Editing a minibinder against a transcriptional regulator

Let's begin with the surface our binder covers. The target is a transcriptional regulator, possibly just one domain of it, and the site runs across helices and their connecting loops. It offers a phenylalanine and a leucine, a stretch of small residues with accessible backbone, and charged side chains around them. Our binder is a helical protein of 89 residues.

Here is the target: MQVSTKFTIAIHILAAAEYFGKDHKVTSDLLASSIGSNPVIIRNIMGSLRDAGLIEVKRGPGGITIARPLDEMTFYDVYEAVETNKEELFNFHDGININCPVGRNIHAALDSKLAEAQKKFEEDLKQFYVGDVVRDLHQAIEKETA

And here is the starting binder: MSEEELEKLKERLKKEFLKKIDEYMKRLDKLEKTLGPEYKEKIEDLKNALSLLRVILKMARPGAPAQMYKNVGDFLDKIYDDIVELENQ

Predicted complex (target, then binder):
Amino acid sequence: MQVSTKFTIAIHILAAAEYFGKDHKVTSDLLASSIGSNPVIIRNIMGSLRDAGLIEVKRGPGGITIARPLDEMTFYDVYEAVETNKEELFNFHDGININCPVGRNIHAALDSKLAEAQKKFEEDLKQFYVGDVVRDLHQAIEKETA
Amino acid sequence: MSEEELEKLKERLKKEFLKKIDEYMKRLDKLEKTLGPEYKEKIEDLKNALSLLRVILKMARPGAPAQMYKNVGDFLDKIYDDIVELENQ
Repeated sequence: MQVSTKFTIAIHILAAAEYFGKDHKVTSDLLASSIGSNPVIIRNIMGSLRDAGLIEVKRGPGGITIARPLDEMTFYDVYEAVETNKEELFNFHDGININCPVGRNIHAALDSKLAEAQKKFEEDLKQFYVGDVVRDLHQAIEKETA
Repeated sequence: MSEEELEKLKERLKKEFLKKIDEYMKRLDKLEKTLGPEYKEKIEDLKNALSLLRVILKMARPGAPAQMYKNVGDFLDKIYDDIVELENQ
């Protein structure tokens, strides 16, 4: 089973825009070059971030800017922005044997606990801020250039 | 392609791209001296992009995604087209 990387690419977009945007205009081509992911995926995620109000694109030859303070932007804000068709954290296996007592009852026994775990995961994302990631990134870069 | 062959290709591309960046910077320096002030912002934008691409290439570690090198090359091609357009002014 493959987990979507939309969330981590979105965080990378925001971090790169913050890092390079202080002194330079940040465009989609620059982000694609910095991140090294498929440019179509990057542009799609940028669209999701813009639609959620997390970034803006300047008029004209337009770079992008961060639209909200990163210290106020949670991991949940980014997750909500890019997970438009929310993927379940857990997926049930196929081929359940309903002629077995365990098989016919496993959904009733397990579904609510998986939903609770999913909700707790989403609530935990509200405790992490993009600004903390950017701060740690700046420290790591300073160590490399020192 | 083997992992060793892929990394050798990436190192060859890095050297090639850095040479292109140096060439394009020199051409932009010449254009800055010969074109009027209405082109100043465009020339500065192109120099900005080249400077950041140089940083990206020099900081890349072994194992950097092949897609990064493709994206850098594609962006350099766009910058080249812009330089040629300015030289035709």

Every structure and outcome I describe is a computed prediction about the interface, with nothing measured.

At the start, the binder's second helix lays Leu52 and Ile56 against the target, while its third contributes Gln67, Asn71 and Phe75. Binder Asp45, Arg61 and Lys78 form salt bridges. All edits are to the binder, and each mutant is compared with the best design so far, which I call the parent sequence.

1. Per the model, Ile56Leu, Met68Leu and Val72Ile together probably impair recognition of the target severely. Binder Ile56 rests against target Ser33 and Ser34, while the other two positions only graze that area. The mutant has no reliable placement. All three edits stay hydrophobic, so shape may matter, but we can't say where. We keep the parent sequence.

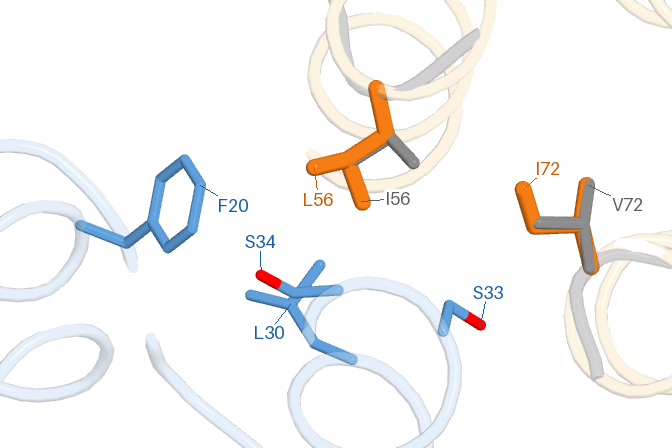
Ile56Leu and Val72Ile are overlaid on the parent's pose near target Ser33 and Ser34, with old side chains gray, new ones orange and target residues blue. The close-ups each come from a single predicted structure, whose polar contacts are dashed; some don't hold up in repeat predictions, and the text doesn't count them.

2. From what the model says, Leu53Lys with Ile56Leu likely diminishes binding greatly. Both positions lie on the second helix near target Ser33, and no convincing complex emerges. Ile56Leu has now appeared in two losses, although the new charge at position 53 could also be responsible. Neither edit stays.

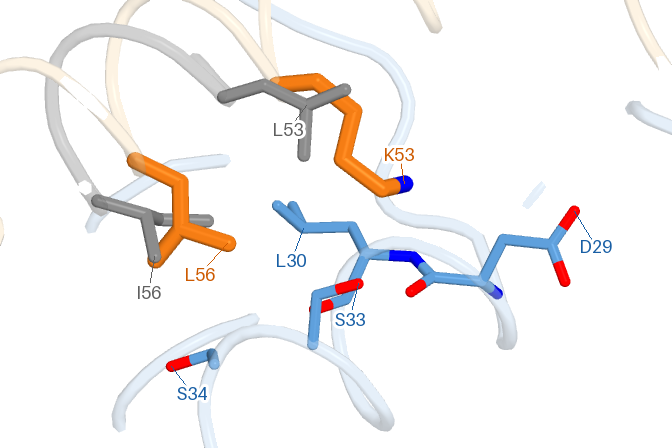
Leu53Lys and Ile56Leu appear with target Leu30, Ser33 and Ser34.

3. When Asp45Val, Leu53Asn and Gln67Asn enter the parent sequence, predicted binding is much weaker. Valine cannot keep the salt bridge to target Lys25, and the shorter side chain at position 67 may fall short of target Gly36 and Ser37. With three edits and no dependable structure, the cause stays open, and we drop the mutant.

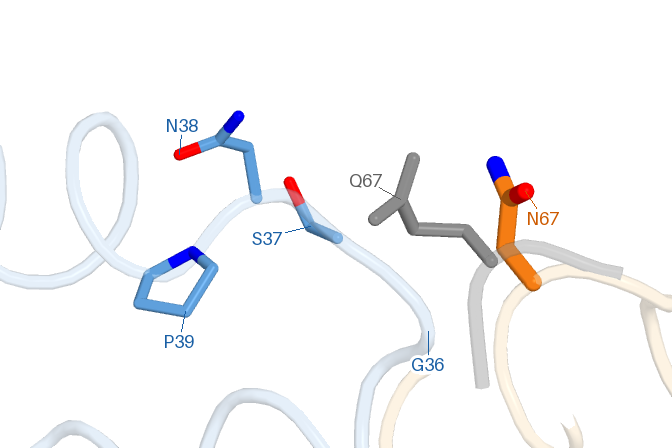
Gln67Asn is shown beside target Gly36, Ser37 and Asn38.

4. Per the model, Pro65Asn probably leaves recognition intact. The proline, in the loop before the binder's third helix, just brushes target Gly36. Asparagine settles against that glycine and hydrogen-bonds to its backbone. The extra contact brings no clear advantage, so proline stays.

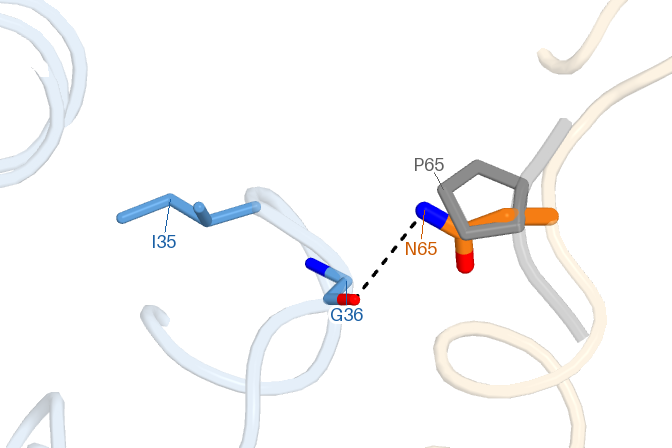
Pro65Asn appears beside target Ile35 and Gly36.

5. The model suggests that Met59Arg with Asn71Phe sharply diminishes binding. Binder Met59 scarcely reaches target Glu144, but binder Asn71 hydrogen-bonds to the backbone of target Ala32 and Ser37. A phenyl ring cannot make those bonds, which may be why the mutant finds no settled position, though the edits aren't separated. We discard both.

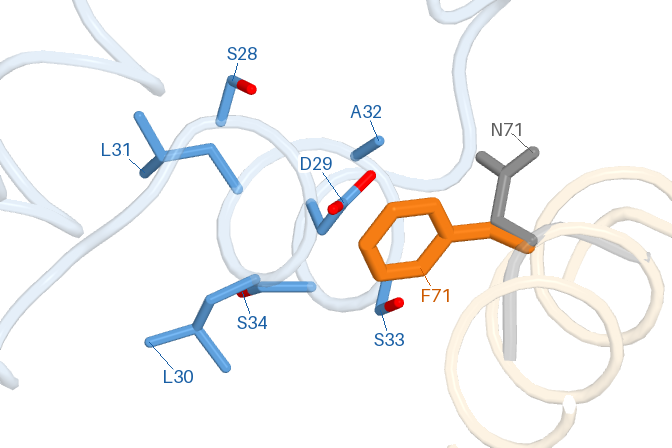
Asn71Phe is overlaid on the parent's pose near target Ala32 and Ser33.

6. When Leu52His and Phe75Asn are introduced, modelled binding is greatly weakened. Binder Leu52 nestles against target Phe20, His24 and Leu30, and binder Phe75 covers target Asp29 and Leu30. Making both polar plausibly strips hydrophobic cover from that shared leucine. The docking becomes uncertain, and the parent sequence stands.

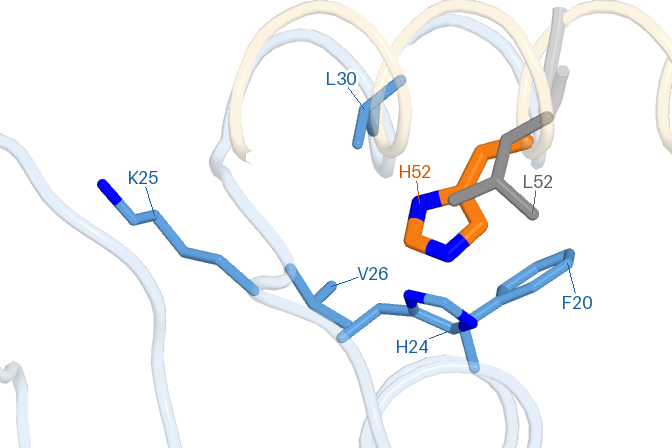
Leu52His is shown among target Phe20, His24 and Leu30.

7. Per the model, Gln67Glu probably impairs recognition severely. The glutamine, early in the third helix, lies against target Gly36 and Ser37. Glutamate is almost the same size, yet the binder can no longer be placed with confidence. I infer that this target loop suits a neutral amide better than a negative charge. Glutamine stays.

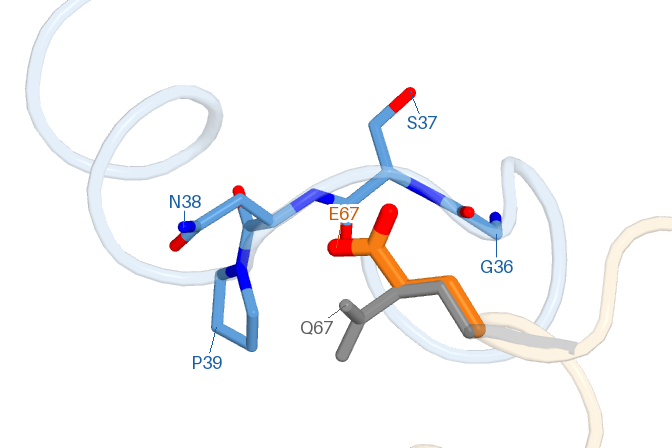
Gln67Glu is overlaid on the parent's pose beside target Gly36 and Ser37.

8. From what the model says, Leu52Gln with Val72Gly likely has little effect on binding. Glutamine retains leucine's contact with target Phe20 and Leu30 and adds hydrogen bonds to the backbone of target Phe20 and Lys25, perhaps offsetting its polarity. Binder position 72 only skims target Ser33 either way. Neither edit is carried forward.

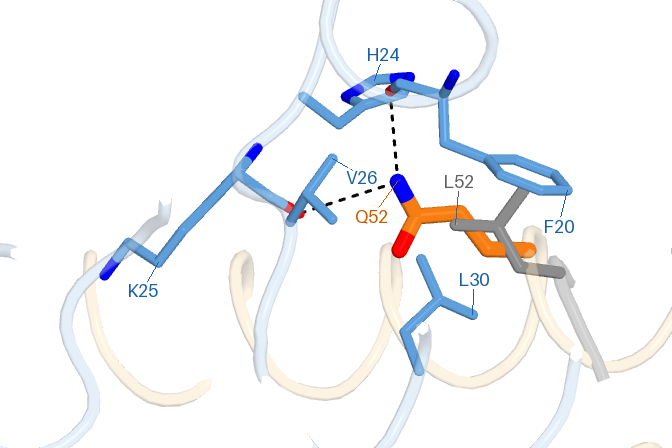
Leu52Gln appears with target Phe20, Lys25 and Leu30.

9. When Asp45Arg and Phe75Tyr are introduced, predicted binding falls steeply, with no trustworthy arrangement of the complex. Arginine puts a positive charge where aspartate pairs with target Lys25, and tyrosine adds a hydroxyl to the ring lying on target Asp29 and Leu30. Either could hurt, and we take neither.

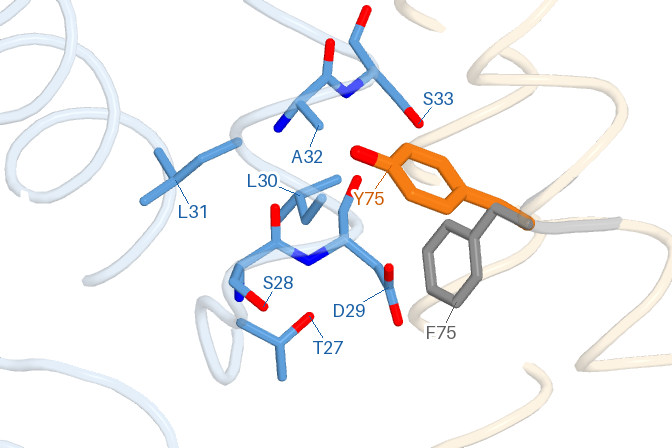
Phe75Tyr is overlaid on the parent's pose near target Asp29 and Leu30.

10. Per the model, Asp45Asn alone probably impairs recognition severely. Asparagine keeps roughly the shape of aspartate but lacks the charge that pairs with target Lys25, and the binder loses its defined placement. That points to an important salt bridge, consistent with the valine and arginine mutants. Aspartate stays.

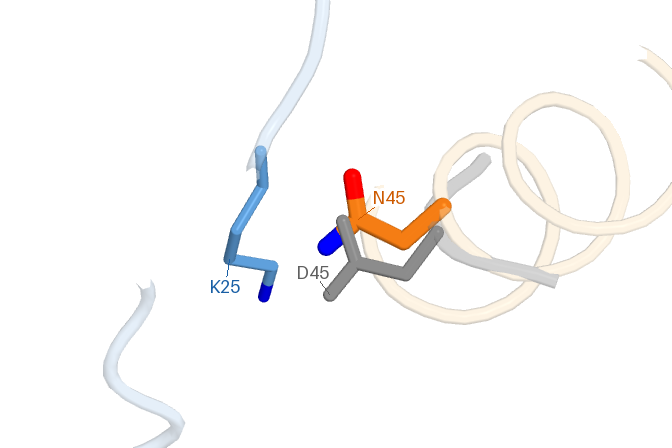
Asp45Asn is overlaid on the parent's pose next to target Lys25.

11. From what the model says, Met68Lys likely enhances binding. Methionine, on the third helix, only grazes target Ser33 and Gly36, whereas lysine hydrogen-bonds to the backbone of target Ser34. That serine lies near the end of a helix, where free carbonyls plausibly welcome a positive donor. This mutant becomes the parent sequence.

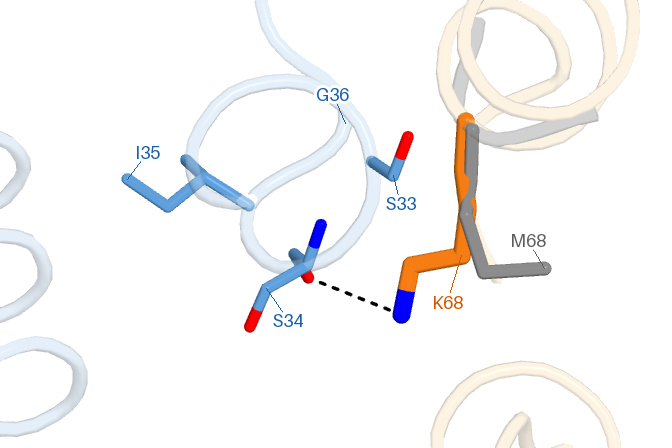
Met68Lys is shown with target Ser33, Ser34 and Gly36.

12. When Glu41Thr, Pro65Gly and Phe75Trp are introduced, binding is predicted to weaken drastically. In the parent sequence, these positions respectively brush target Lys25, rest on target Gly36, and cover target Asp29 and Leu30. Glycine may loosen the binder's loop, or tryptophan may crowd the interface, but we have no reliable structure to tell us. All three are dropped.

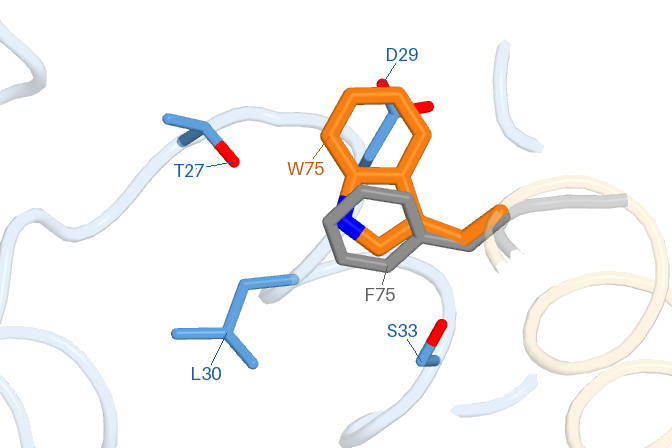
Phe75Trp is overlaid on the parent's pose near target Asp29, Leu30 and Ser33.

13. Per the model, Glu16Ile, Val55Lys and Phe75Val together probably enhance recognition. Binder Lys55 reaches target Phe20, where valine has no steady contact. Binder Val75 keeps target Asp29 but releases target Leu30, which binder Ala49 now touches, and binder Asn48 gains a hydrogen bond to the backbone of target Lys25. Position 16, on the binder's first helix, remains off the interface. The helices may be settling differently, though no single edit can take credit. All three carry forward.

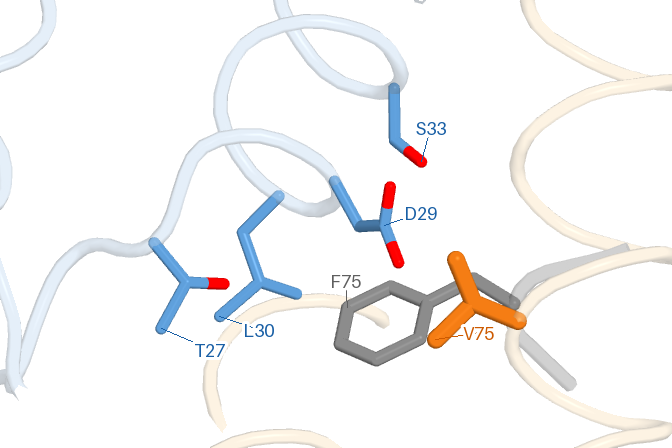
Phe75Val appears beside target Asp29 and Leu30.

14. The model suggests that Lys68Ile with Asn71Asp greatly diminishes binding. In the parent sequence, these side chains between them hydrogen-bond to the backbone of target Ala32, Ser33, Ser34 and Ser37. Neither replacement side chain normally donates a hydrogen bond, a plausible reason why no clear binding mode survives. We keep the parent sequence.

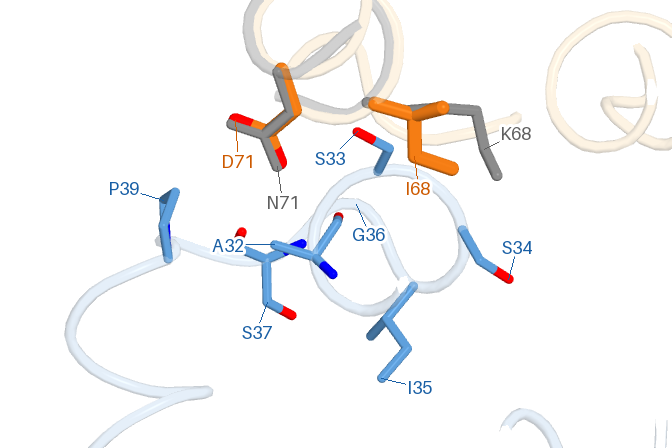
Lys68Ile and Asn71Asp are overlaid on the parent's pose near target Ala32, Ser34 and Ser37.

15. When Lys40Arg is introduced, computed binding is essentially unchanged. This second-helix position stays positive and has no lasting target contact in either form. Binder Pro65 loses its contact with target Gly36, apparently at little cost. Lysine stays.

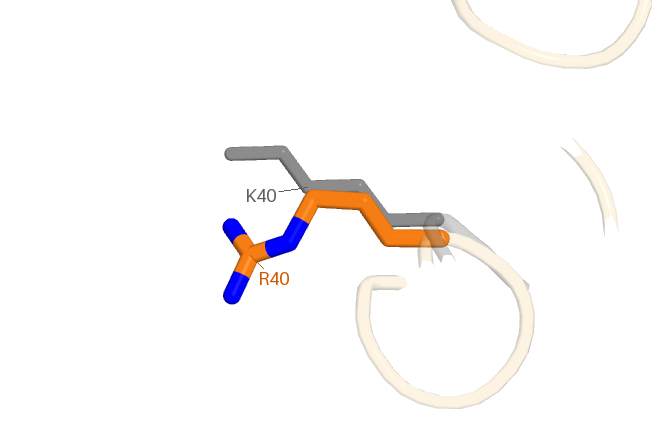
Lys40Arg is shown with no target residue close enough to draw.

16. Per the model, Tyr39Phe probably leaves recognition intact. The edit removes a hydroxyl from the second helix, and neither ring steadily engages the target, which fits the outcome. We retain tyrosine.

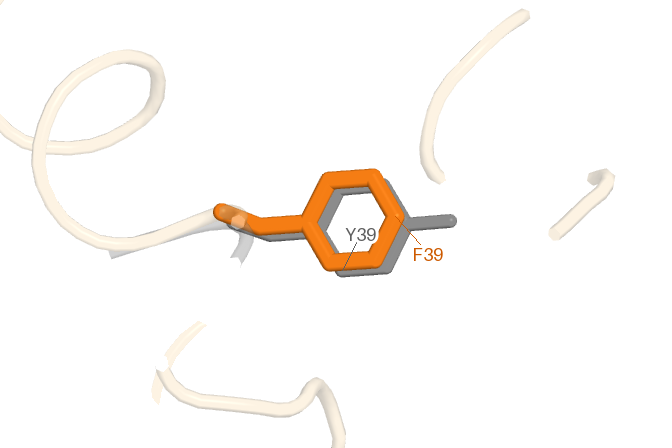
Tyr39Phe appears with no target residue in drawing range.

17. From what the model says, Leu52His with Pro65Glu likely diminishes binding sharply, leaving the docking unresolved. Histidine again replaces the leucine against target Phe20, His24 and Leu30, and its rigid ring may fit less well than flexible glutamine. But the second edit brings a negative charge near target Gly36, as Gln67Glu does, so both are suspects. Neither stays.

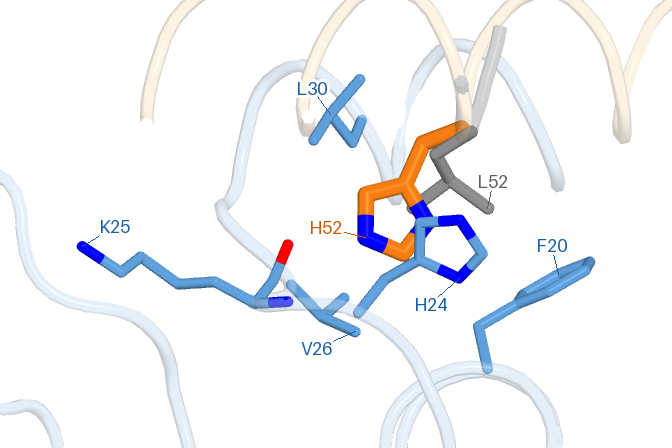
Leu52His is overlaid on the parent's pose among target Phe20, His24 and Leu30.

18. When Leu46Asn and Asp81Asn are introduced, predicted binding improves. These positions sit on the second and third helices, and neither makes steady contact with the target before or after. The contacts don't explain this gain. Both edits join the parent sequence.

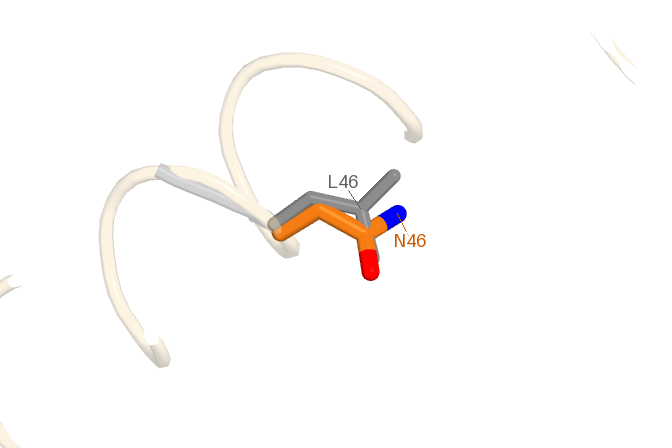
Leu46Asn is shown with no target residue near enough to include.

19. Per the model, Leu53Pro with Asn71Leu probably impairs recognition severely. Binder Leu53 now lies against target Leu30, and proline there may distort the second helix. Leucine at position 71 cannot reproduce the hydrogen bonds to target Ala32 and Ser37. No credible complex emerges, and we discard the pair.

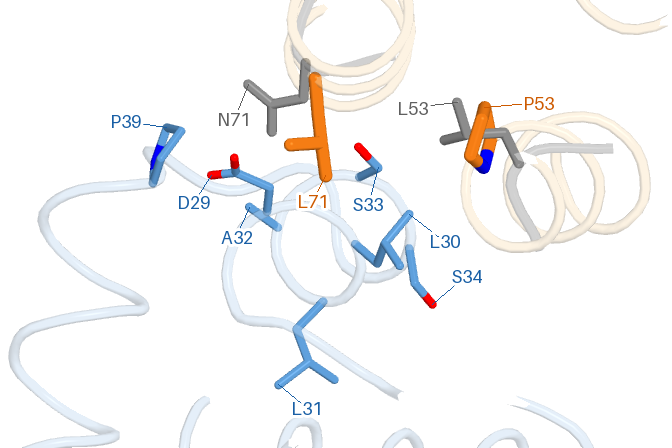
Leu53Pro and Asn71Leu are overlaid on the parent's pose near target Leu30, Ala32 and Pro39.

So our best design is mutant 18, carrying Glu16Ile, Leu46Asn, Val55Lys, Met68Lys, Phe75Val and Asp81Asn. It is predicted to bind far better than the starting binder, with a confidently modelled interface.

Here is its sequence: MSEEELEKLKERLKKIFLKKIDEYMKRLDKLEKTLGPEYKEKIEDNKNALSLLRKILKMARPGAPAQKYKNVGDVLDKIYNDIVELENQ

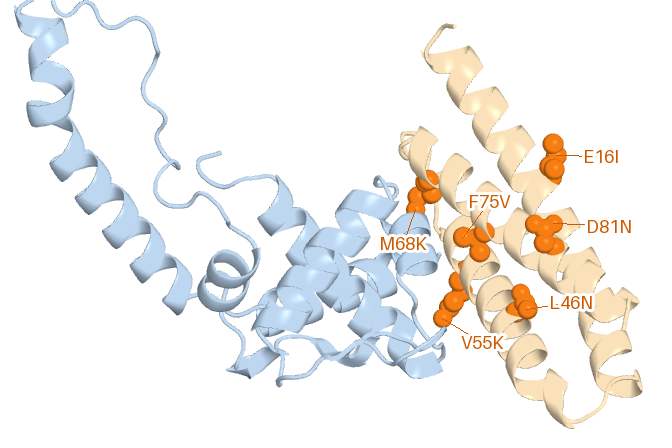
The final complex shows the target in pale blue, the binder in pale orange, and side chains that differ from the start as orange spheres.

What, then, does this target want? The predictions favor hydrogen-bond donors facing its backbone: binder Lys68 for target Ser33 and Ser34, and binder Asn71 for target Ala32 and Ser37, with a neutral Gln67 alongside on the binder. They also favor complementary charges, most clearly binder Asp45 opposite target Lys25. Binder Arg61 and Lys78 pair with target Glu144 and Asp29, although no mutant tests them.

For packing, the favored design covers target Phe20 and Leu30 with its own Ala49, Leu52, Leu53 and Met59, and sets Ile56 against target Ser33 and Ser34. Binder position 52 can accept glutamine, and position 75 can do without an aromatic ring, at least with their accompanying edits.

The predictions argue most directly against neutralizing binder Asp45 or making position 67 acidic. More tentatively, because these edits come only in combinations, they disfavor histidine at binder position 52, leucine at 56, larger rings at 75, and replacing Leu53 or Asn71.